Molecular recognition of the Klebsiella aerogenes monoamine regulon transcriptional regulator by a minibinder

The target is the monoamine regulon transcriptional regulator of Klebsiella aerogenes. The site is an exposed strand edge, flanked by helices and loops that mix nonpolar side chains with arginines and glutamines. The binder is a miniprotein of 75 residues. All structures and binding outcomes here are computer predictions, not measurements.

Target sequence: MSALLKASRNDAIIARCLQTISQLIPLTSAVFYRVNNRLKPENYILHNISDNTHQQYLENFQPLDPLLPSHFSHQNTTVAAMTPRLCDRNRHYYHEFMLPNNVRDMTEIFIRRERRIVAGISLMRDVPFSSEERQRAQAVLPLVELAIRDCLQEEDDLPAILTAKEREIVGMVREGASNKLIARQLDISLSTVKTHLRNIFAKTEVVNRTELVSRTWMPAAQRTLHL

Starting binder sequence: MYDLTIEDDDGSVTITATLGDLTEDELVDFFIDTVGIDLDDYFVFFVIDEDGQPALPAISADGSRTYRLRYRRRR

The two are predicted to dock like this:
Amino acid sequence: MSALLKASRNDAIIARCLQTISQLIPLTSAVFYRVNNRLKPENYILHNISDNTHQQYLENFQPLDPLLPSHFSHQNTTVAAMTPRLCDRNRHYYHEFMLPNNVRDMTEIFIRRERRIVAGISLMRDVPFSSEERQRAQAVLPLVELAIRDCLQEEDDLPAILTAKEREIVGMVREGASNKLIARQLDISLSTVKTHLRNIFAKTEVVNRTELVSRTWMPAAQRTLHL
Amino acid sequence: MYDLTIEDDDGSVTITATLGDLTEDELVDFFIDTVGIDLDDYFVFFVIDEDGQPALPAISADGSRTYRLRYRRRR
Repeated sequence: MSALLKASRNDAIIARCLQTISQLIPLTSAVFYRVNNRLKPENYILHNISDNTHQQYLENFQPLDPLLPSHFSHQNTTVAAMTPRLCDRNRHYYHEFMLPNNVRDMTEIFIRRERRIVAGISLMRDVPFSSEERQRAQAVLPLVELAIRDCLQEEDDLPAILTAKEREIVGMVREGASNKLIARQLDISLSTVKTHLRNIFAKTEVVNRTELVSRTWMPAAQRTLHL
Repeated sequence: MYDLTIEDDDGSVTITATLGDLTEDELVDFFIDTVGIDLDDYFVFFVIDEDGQPALPAISADGSRTYRLRYRRRR
């Protein structure tokens, strides 16, 4: 199965999970995201959130988000939500980002593997979620985890044998960077870049740059689903 | 009716109580006011843990101090 067909299947599974959650817990909008090994969200799937709103979040508000995965990395929390008693930072986030986008409450669901957060789901709407709705989110989580297990496995397998430097180079190659640009950005010689690429090709069992991109295709940084 | 405990960051139970019917918002107020949580220094959340148990952690901004209210509503 090609990387593009697998990615389309994975998105369909995640969309079905979000749709099912929306039937159990009325919501206005939702976001699914993966969490990398530095606890940073990536690979967003947006439901009923404009690209403009999401870019505003990434550019201006993400450091202020009270429900970032990094806040819960050393906890056994599966569901988290803000309380009505807000500190100044959370009050700012609420008034400057949430309310202008018609969000009155958020419930975050954390998906873990080996006790590490590997994905999250944000549920949002214009009225508060109840304690019963938060309990429903927790109750459905094992089924969601089962449904997306293989989706997350693909992310974990994507060049697992590569060094940190090699992963950085693969990222730049997928963005279309030339070998010259890679050399400049990493402050290394062109011959060193070529050596890294040769090692990457061997480790990923591809023969050229085009095959590398095709084999290691990743979802876009964000996608919007309408269902 | 809520049965509740308040714990500090070493797991020592500092308060055990049974309270009448409170809203969840009133429970947050009780936690903050009883412990004296300074919202300039602490973030307070509704959480559910892996075992399905609800709680209110209060986590200091640098992560070094925590309080936790564990509660069970009778049904």

At the start, the binder's third strand pairs with the target's edge, Phe46 and Ile48 making backbone hydrogen bonds along the target stretch from Thr78 to Ala81. On the binder's helix, Glu24 and Asp29 form salt bridges with target Arg134 and Arg85, respectively. Each mutant is made from the running best and compared with it.

Once V44L+F45Y is introduced into the third strand, the binder is predicted to bind more tightly, and this mutant becomes the running best. Leu44 rests against target Thr83, which the shorter valine only grazes. Tyr45 keeps the ring contacts with target Pro66, Leu67 and Phe72 and adds a hydrogen bond to the Pro66 backbone. Either mutation could supply the gain.

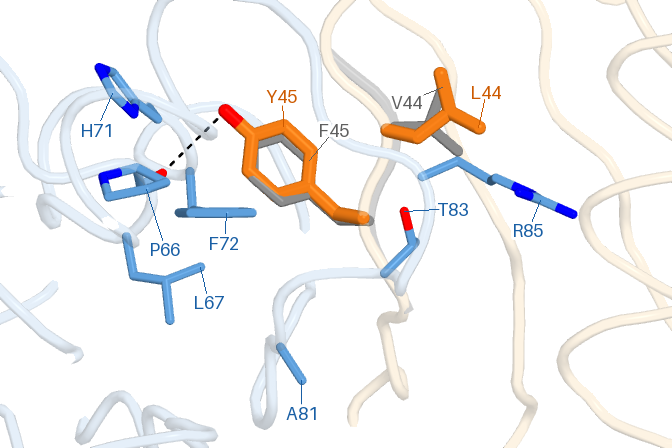
F45Y and V44L, with old side chains in gray and new ones in orange, beside target Pro66, Leu67, Phe72 and Thr83 in blue. Each close-up shows one of several predicted models, with close polar atoms joined by dashes; the text goes by what most predictions agree on, which may be fewer bonds.

The binder is altered by Y45V+G52L. Its predicted grip is greatly loosened, and no reliable bound arrangement emerges. Valine lacks the ring that meets target Pro66, Leu67 and Phe72, while leucine may crowd the fourth strand where the Gly52 backbone bonds to target Gln135. Both explanations remain conjecture.

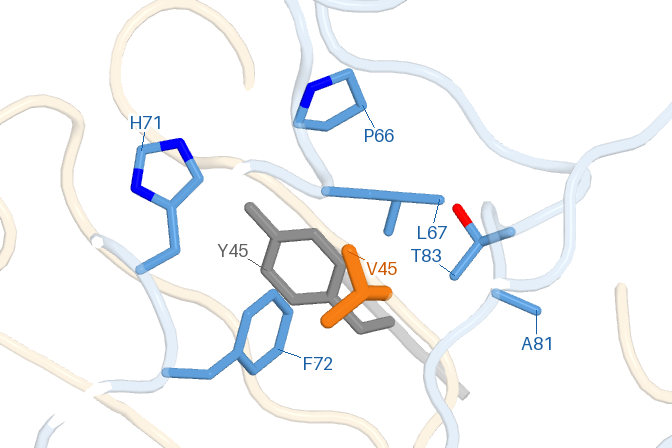
Y45V beside target Pro66, Leu67 and Phe72.

With F46L+D51Q, the binder is expected to hold the target less firmly. Leu46 preserves the backbone bond to target Ala81 and contact with Thr83, but loses the ring's reach to Pro84 and Arg134. Binder loop residue 51 stays marginal, so the missing ring is the likelier cause.

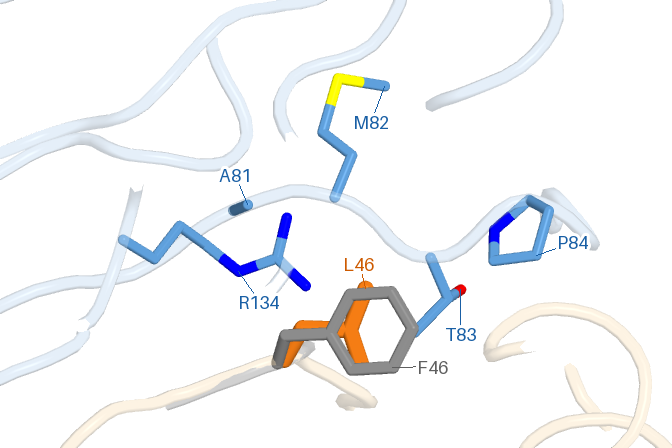
F46L beside target Ala81, Thr83, Pro84 and Arg134.

Once P57L+A61P+L69A is introduced, modelled binding becomes slightly tighter, and all three mutations are carried forward. Leu57, in the fourth strand, lies against target Phe72 and Gln75, where proline has no lasting contact. Binder residues 61 and 69 stay clear of the target, so the added nonpolar cover is a plausible source of the gain.

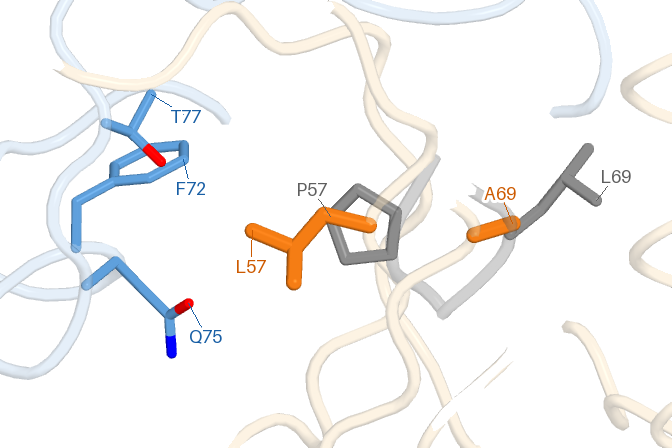
P57L and L69A, shown with target Phe72, Gln75 and Thr77.

The binder is altered by Y45F+E50A. Its computed grip stays about as it was, and the running best stands. Phe45 keeps the ring contacts without the hydrogen bonds to target Pro66 and His71. In a binder loop, Ala50 gives up a salt bridge to target Arg115 but retains the backbone bond to Asn76. The lost polar groups appear to contribute little, perhaps because water serves them equally well.

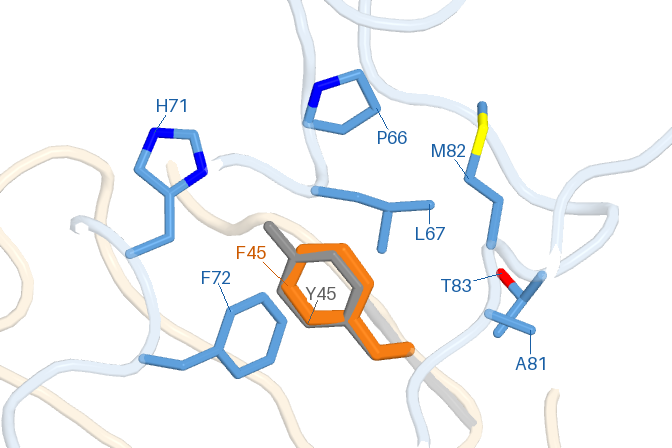
Y45F beside target Pro66, Leu67, His71 and Phe72.

With E24S+Y45L, the binder is predicted to hold less firmly. Ser24 forfeits the salt bridge to target Arg134 and contact with Ser131. Leu45 still meets target Leu67 and Phe72 but lets go of Pro66 and His71. The lost charge, the lost ring or both may be responsible.

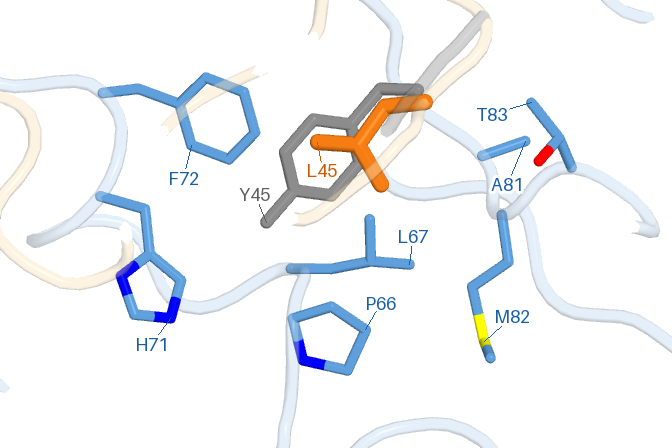
Y45L beside target Pro66, Leu67, His71 and Phe72.

Once Y45F+R68S is introduced, predicted binding is neither clearly tighter nor weaker. Phe45 again preserves the ring contacts, while Ser68, in the binder's fifth strand, drops arginine's hydrogen bond to target Gln75. That bond and the tyrosine hydroxyl both seem dispensable.

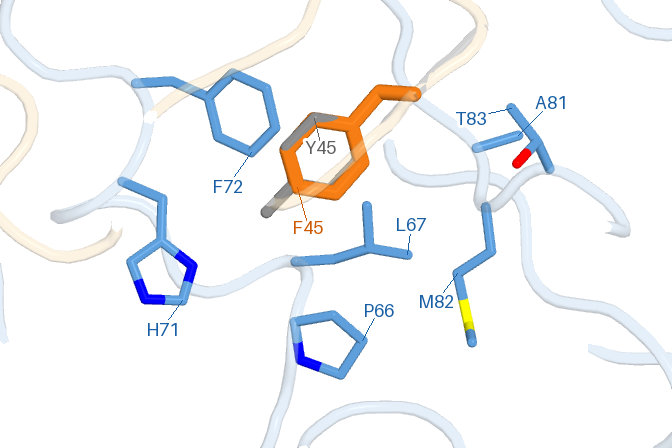
Y45F with target Pro66, Leu67, His71 and Phe72.

The binder is altered by I48D+P54H+R68Y. Its predicted grip is thereby loosened. Asp48 keeps the strand pairing but loses isoleucine's side-chain contacts with target Val79, Arg134 and Gln135. New hydrogen bonds, from binder His54 to target Gln135 and from binder Tyr68 to target Thr77, do not appear to compensate. A carboxylate is probably costly to dehydrate in a place that suits a hydrocarbon.

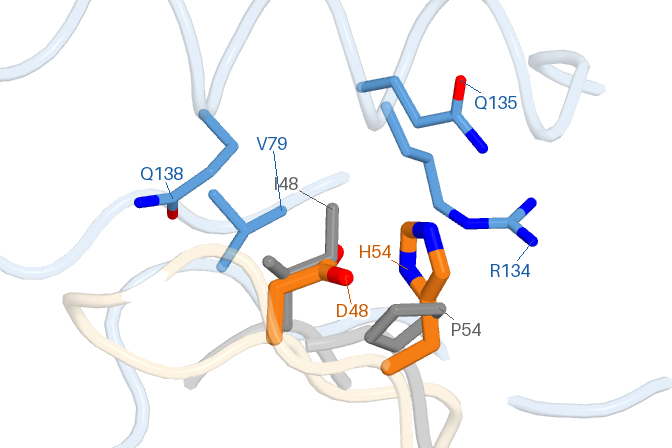
I48D and P54H beside target Val79, Arg134, Gln135 and Gln138.

With Y42L+F43T, the binder is computed to hold about as firmly. Binder loop residue 42 only brushes target Cys87 in either form. Thr43, in the third strand, exchanges the ring's broad contact with target His71, Cys87, Arg89 and Asn90 for a hydrogen bond to Arg89, suggesting that this largely polar patch accepts either kind of partner.

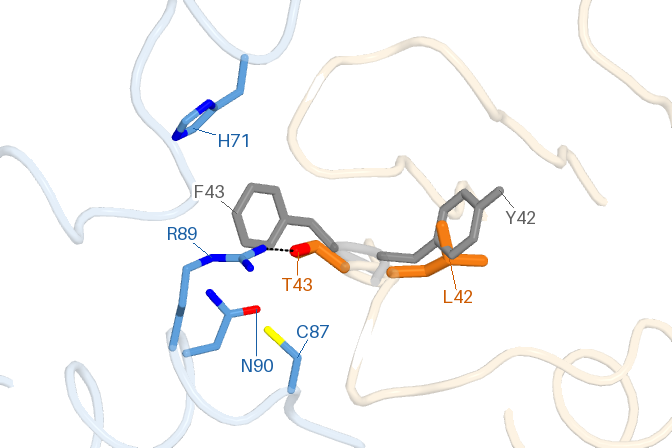
F43T and Y42L beside target His71, Cys87, Arg89 and Asn90.

Once L39E+F46L+D49H is introduced, modelled binding becomes weaker. Glu39, in a binder loop, abandons leucine's contact with target Arg85, which also loses its salt bridge to binder Asp29. Leu46 misses target Thr83 and Pro84, although binder His49 adds a hydrogen bond to target Asn76. The blame cannot be divided, but leucine again covers less of the target than Phe46.

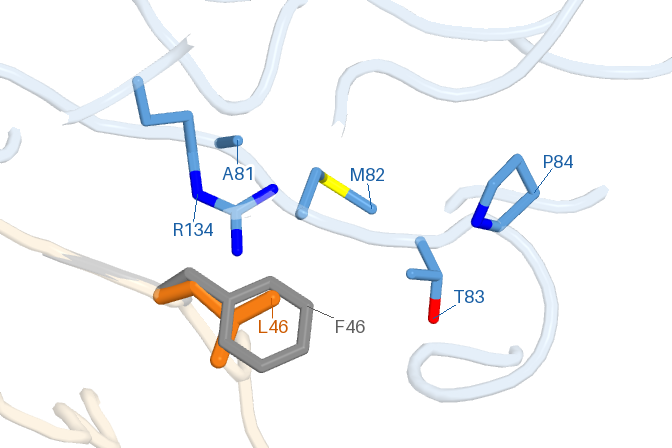
F46L with target Thr83, Pro84 and Arg134.

The binder is altered by Y2M+G63L. Its predicted grip is slightly tightened, making this the running best. Leu63 gives a binder loop a side chain to lay against target His71, and binder Leu44 gains a backbone bond to target Thr83. Binder residue 2 makes no lasting target contact, so any effect there is presumably indirect.

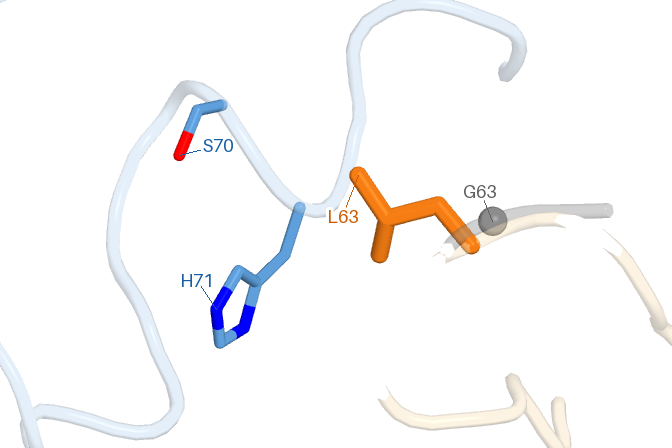
G63L beside target Ser70 and His71.

With E24Q+T66H, the binder is expected to hold less firmly. Gln24 is close to glutamate in size but has no charge, and the salt bridge to target Arg134 disappears. Binder residue 66 only skims target Gln75 before and after. The charge is the likelier factor, although the helix's contacts with target Arg85 also rearrange.

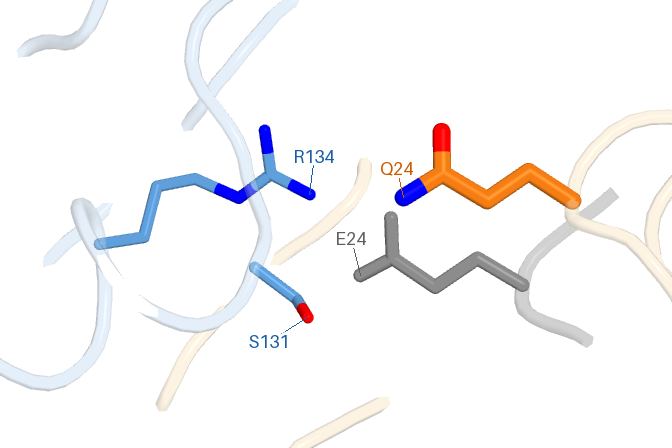
E24Q beside target Ser131 and Arg134.

Once V28Y+D40N is introduced, computed binding becomes slightly weaker. Asn40 removes a like charge near target Asp88, and binder Tyr28 meets target Thr83 and Arg85 as valine does. However, the salt bridges of binder Glu24 and Asp29 are lost, suggesting that the bulky ring disturbs the seating of the helix.

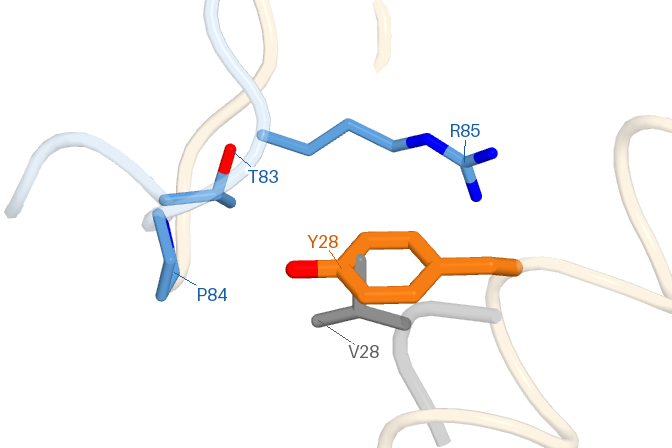
V28Y beside target Thr83, Pro84 and Arg85.

The binder is altered by D49T+I59Y. Its modelled grip is thereby loosened. Thr49 keeps contact with target Asn76. In the fourth strand, Tyr59 hydrogen-bonds to target His71, which isoleucine hardly reaches, but binder Phe43 and Leu63 lose that histidine and Leu44 loses its backbone bond. The new contact may displace more useful ones.

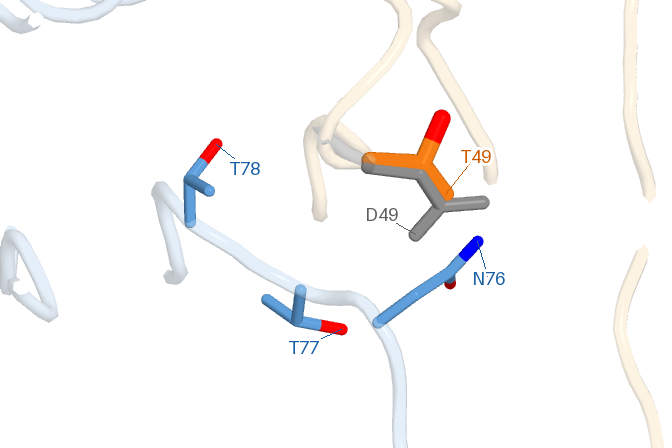
D49T beside target Asn76, Thr77 and Thr78.

With T14I+P54L, the binder is predicted to hold more firmly, and both mutations join the running best. Leu54, in the fourth strand, settles against target Gln135, which proline only grazes, and binder Asp49 regains a backbone hydrogen bond to target Thr78. Ile14 lies off the interface in the binder's second strand and might act through the fold.

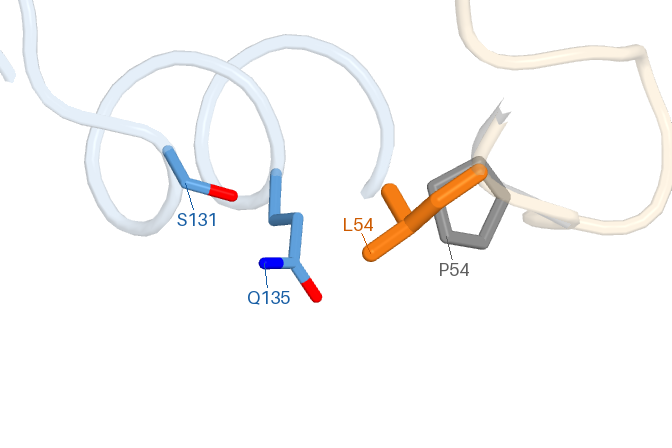
P54L beside target Ser131 and Gln135.

Once E24D+L57P is introduced, predicted binding becomes weaker. Asp24 still forms the salt bridge to target Arg134, whereas binder Pro57 loses target Phe72 and scarcely reaches Gln75. This fits a useful role for Leu57, though the shorter acid may also cost something.

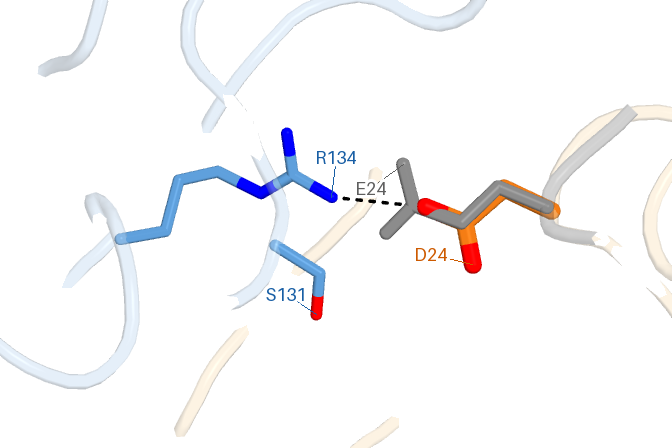
E24D beside target Ser131 and Arg134.

The binder is altered by F43S+L54P. Its computed grip stays about the same. Ser43 replaces the ring contacts with hydrogen bonds to target Arg89 and Asn90, while binder Pro54 largely withdraws from target Gln135. Either serine offsets that loss or Leu54 matters less than its contact suggests.

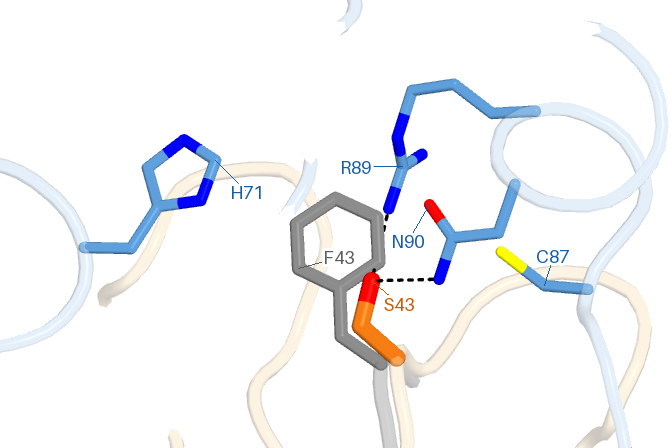
F43S beside target His71, Cys87, Arg89 and Asn90.

With Y45F+P61A+L63E, the binder is expected to hold about as firmly. Phe45 maintains the ring contacts, and binder residue 61 remains off the interface. Glu63 hydrogen-bonds to target His71 in place of leucine's nonpolar contact, apparently an even exchange.

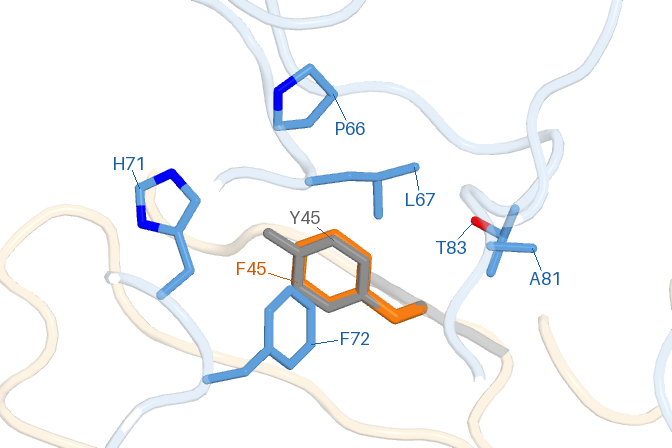
Y45F beside target Pro66, Leu67, Phe72 and Ala81.

Once D25V+I48N is introduced, modelled binding becomes weaker. Binder helix residue 25 stays at the margin of target Pro84. Asn48 retains the strand pairing and bonds to target Gln135, but loses contact with Arg134 and Gln138. Since both a neutral amide and an acid here accompany a loss, the position probably needs nonpolar bulk.

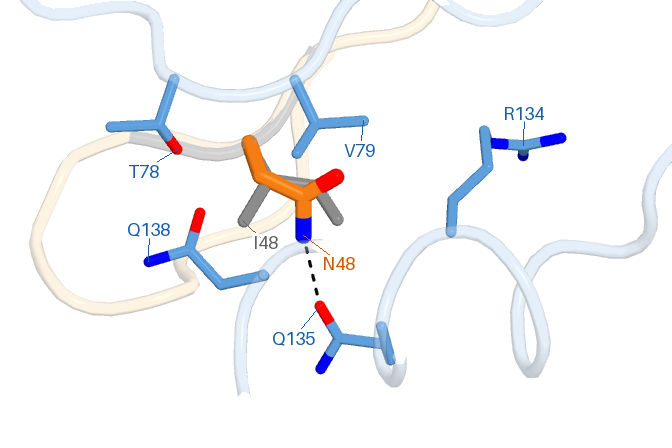
I48N beside target Val79, Arg134, Gln135 and Gln138.

The best design overall is the mutant made by T14I+P54L. It carries Y2M+T14I+V44L+F45Y+P54L+P57L+A61P+G63L+L69A and is predicted to bind far better than the start, with a confidently modelled interface.

Final binder sequence: MMDLTIEDDDGSVIITATLGDLTEDELVDFFIDTVGIDLDDYFLYFVIDEDGQLALLAISPDLSRTYRARYRRRR

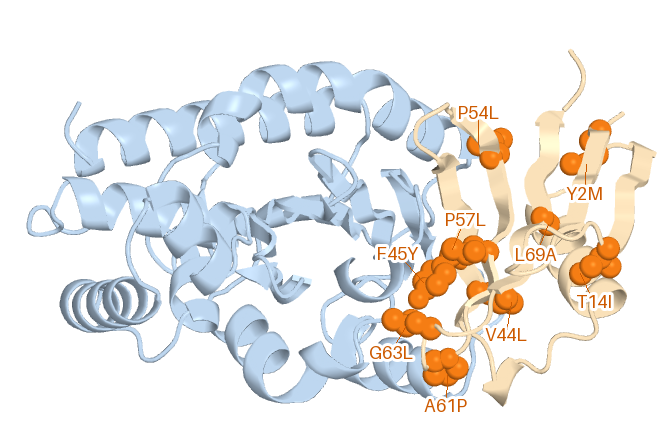
The final complex, with the target in pale blue, the binder in pale orange and side chains that differ from the start as orange spheres.

Because every mutant combines mutations, the preferences of single positions are inferences. The predictions favor a binder strand paired with the target from Asn76 to Thr83, carrying an aromatic ring at 45, phenylalanine at 46 and a nonpolar side chain such as isoleucine at 48. They favor glutamate at binder position 24, facing target Arg134, and leucines at 44 and 57 to widen the contact, with weaker support for leucine at 54. Binder positions 43 and 63 accept nonpolar contact or hydrogen bonding, and 50 and 68 tolerate small side chains. The changes they disfavor are aliphatic replacements at 45 or 46, polar residues at 48, loss of the charge at 24 and, less certainly, added bulk at 28, 52 or 59.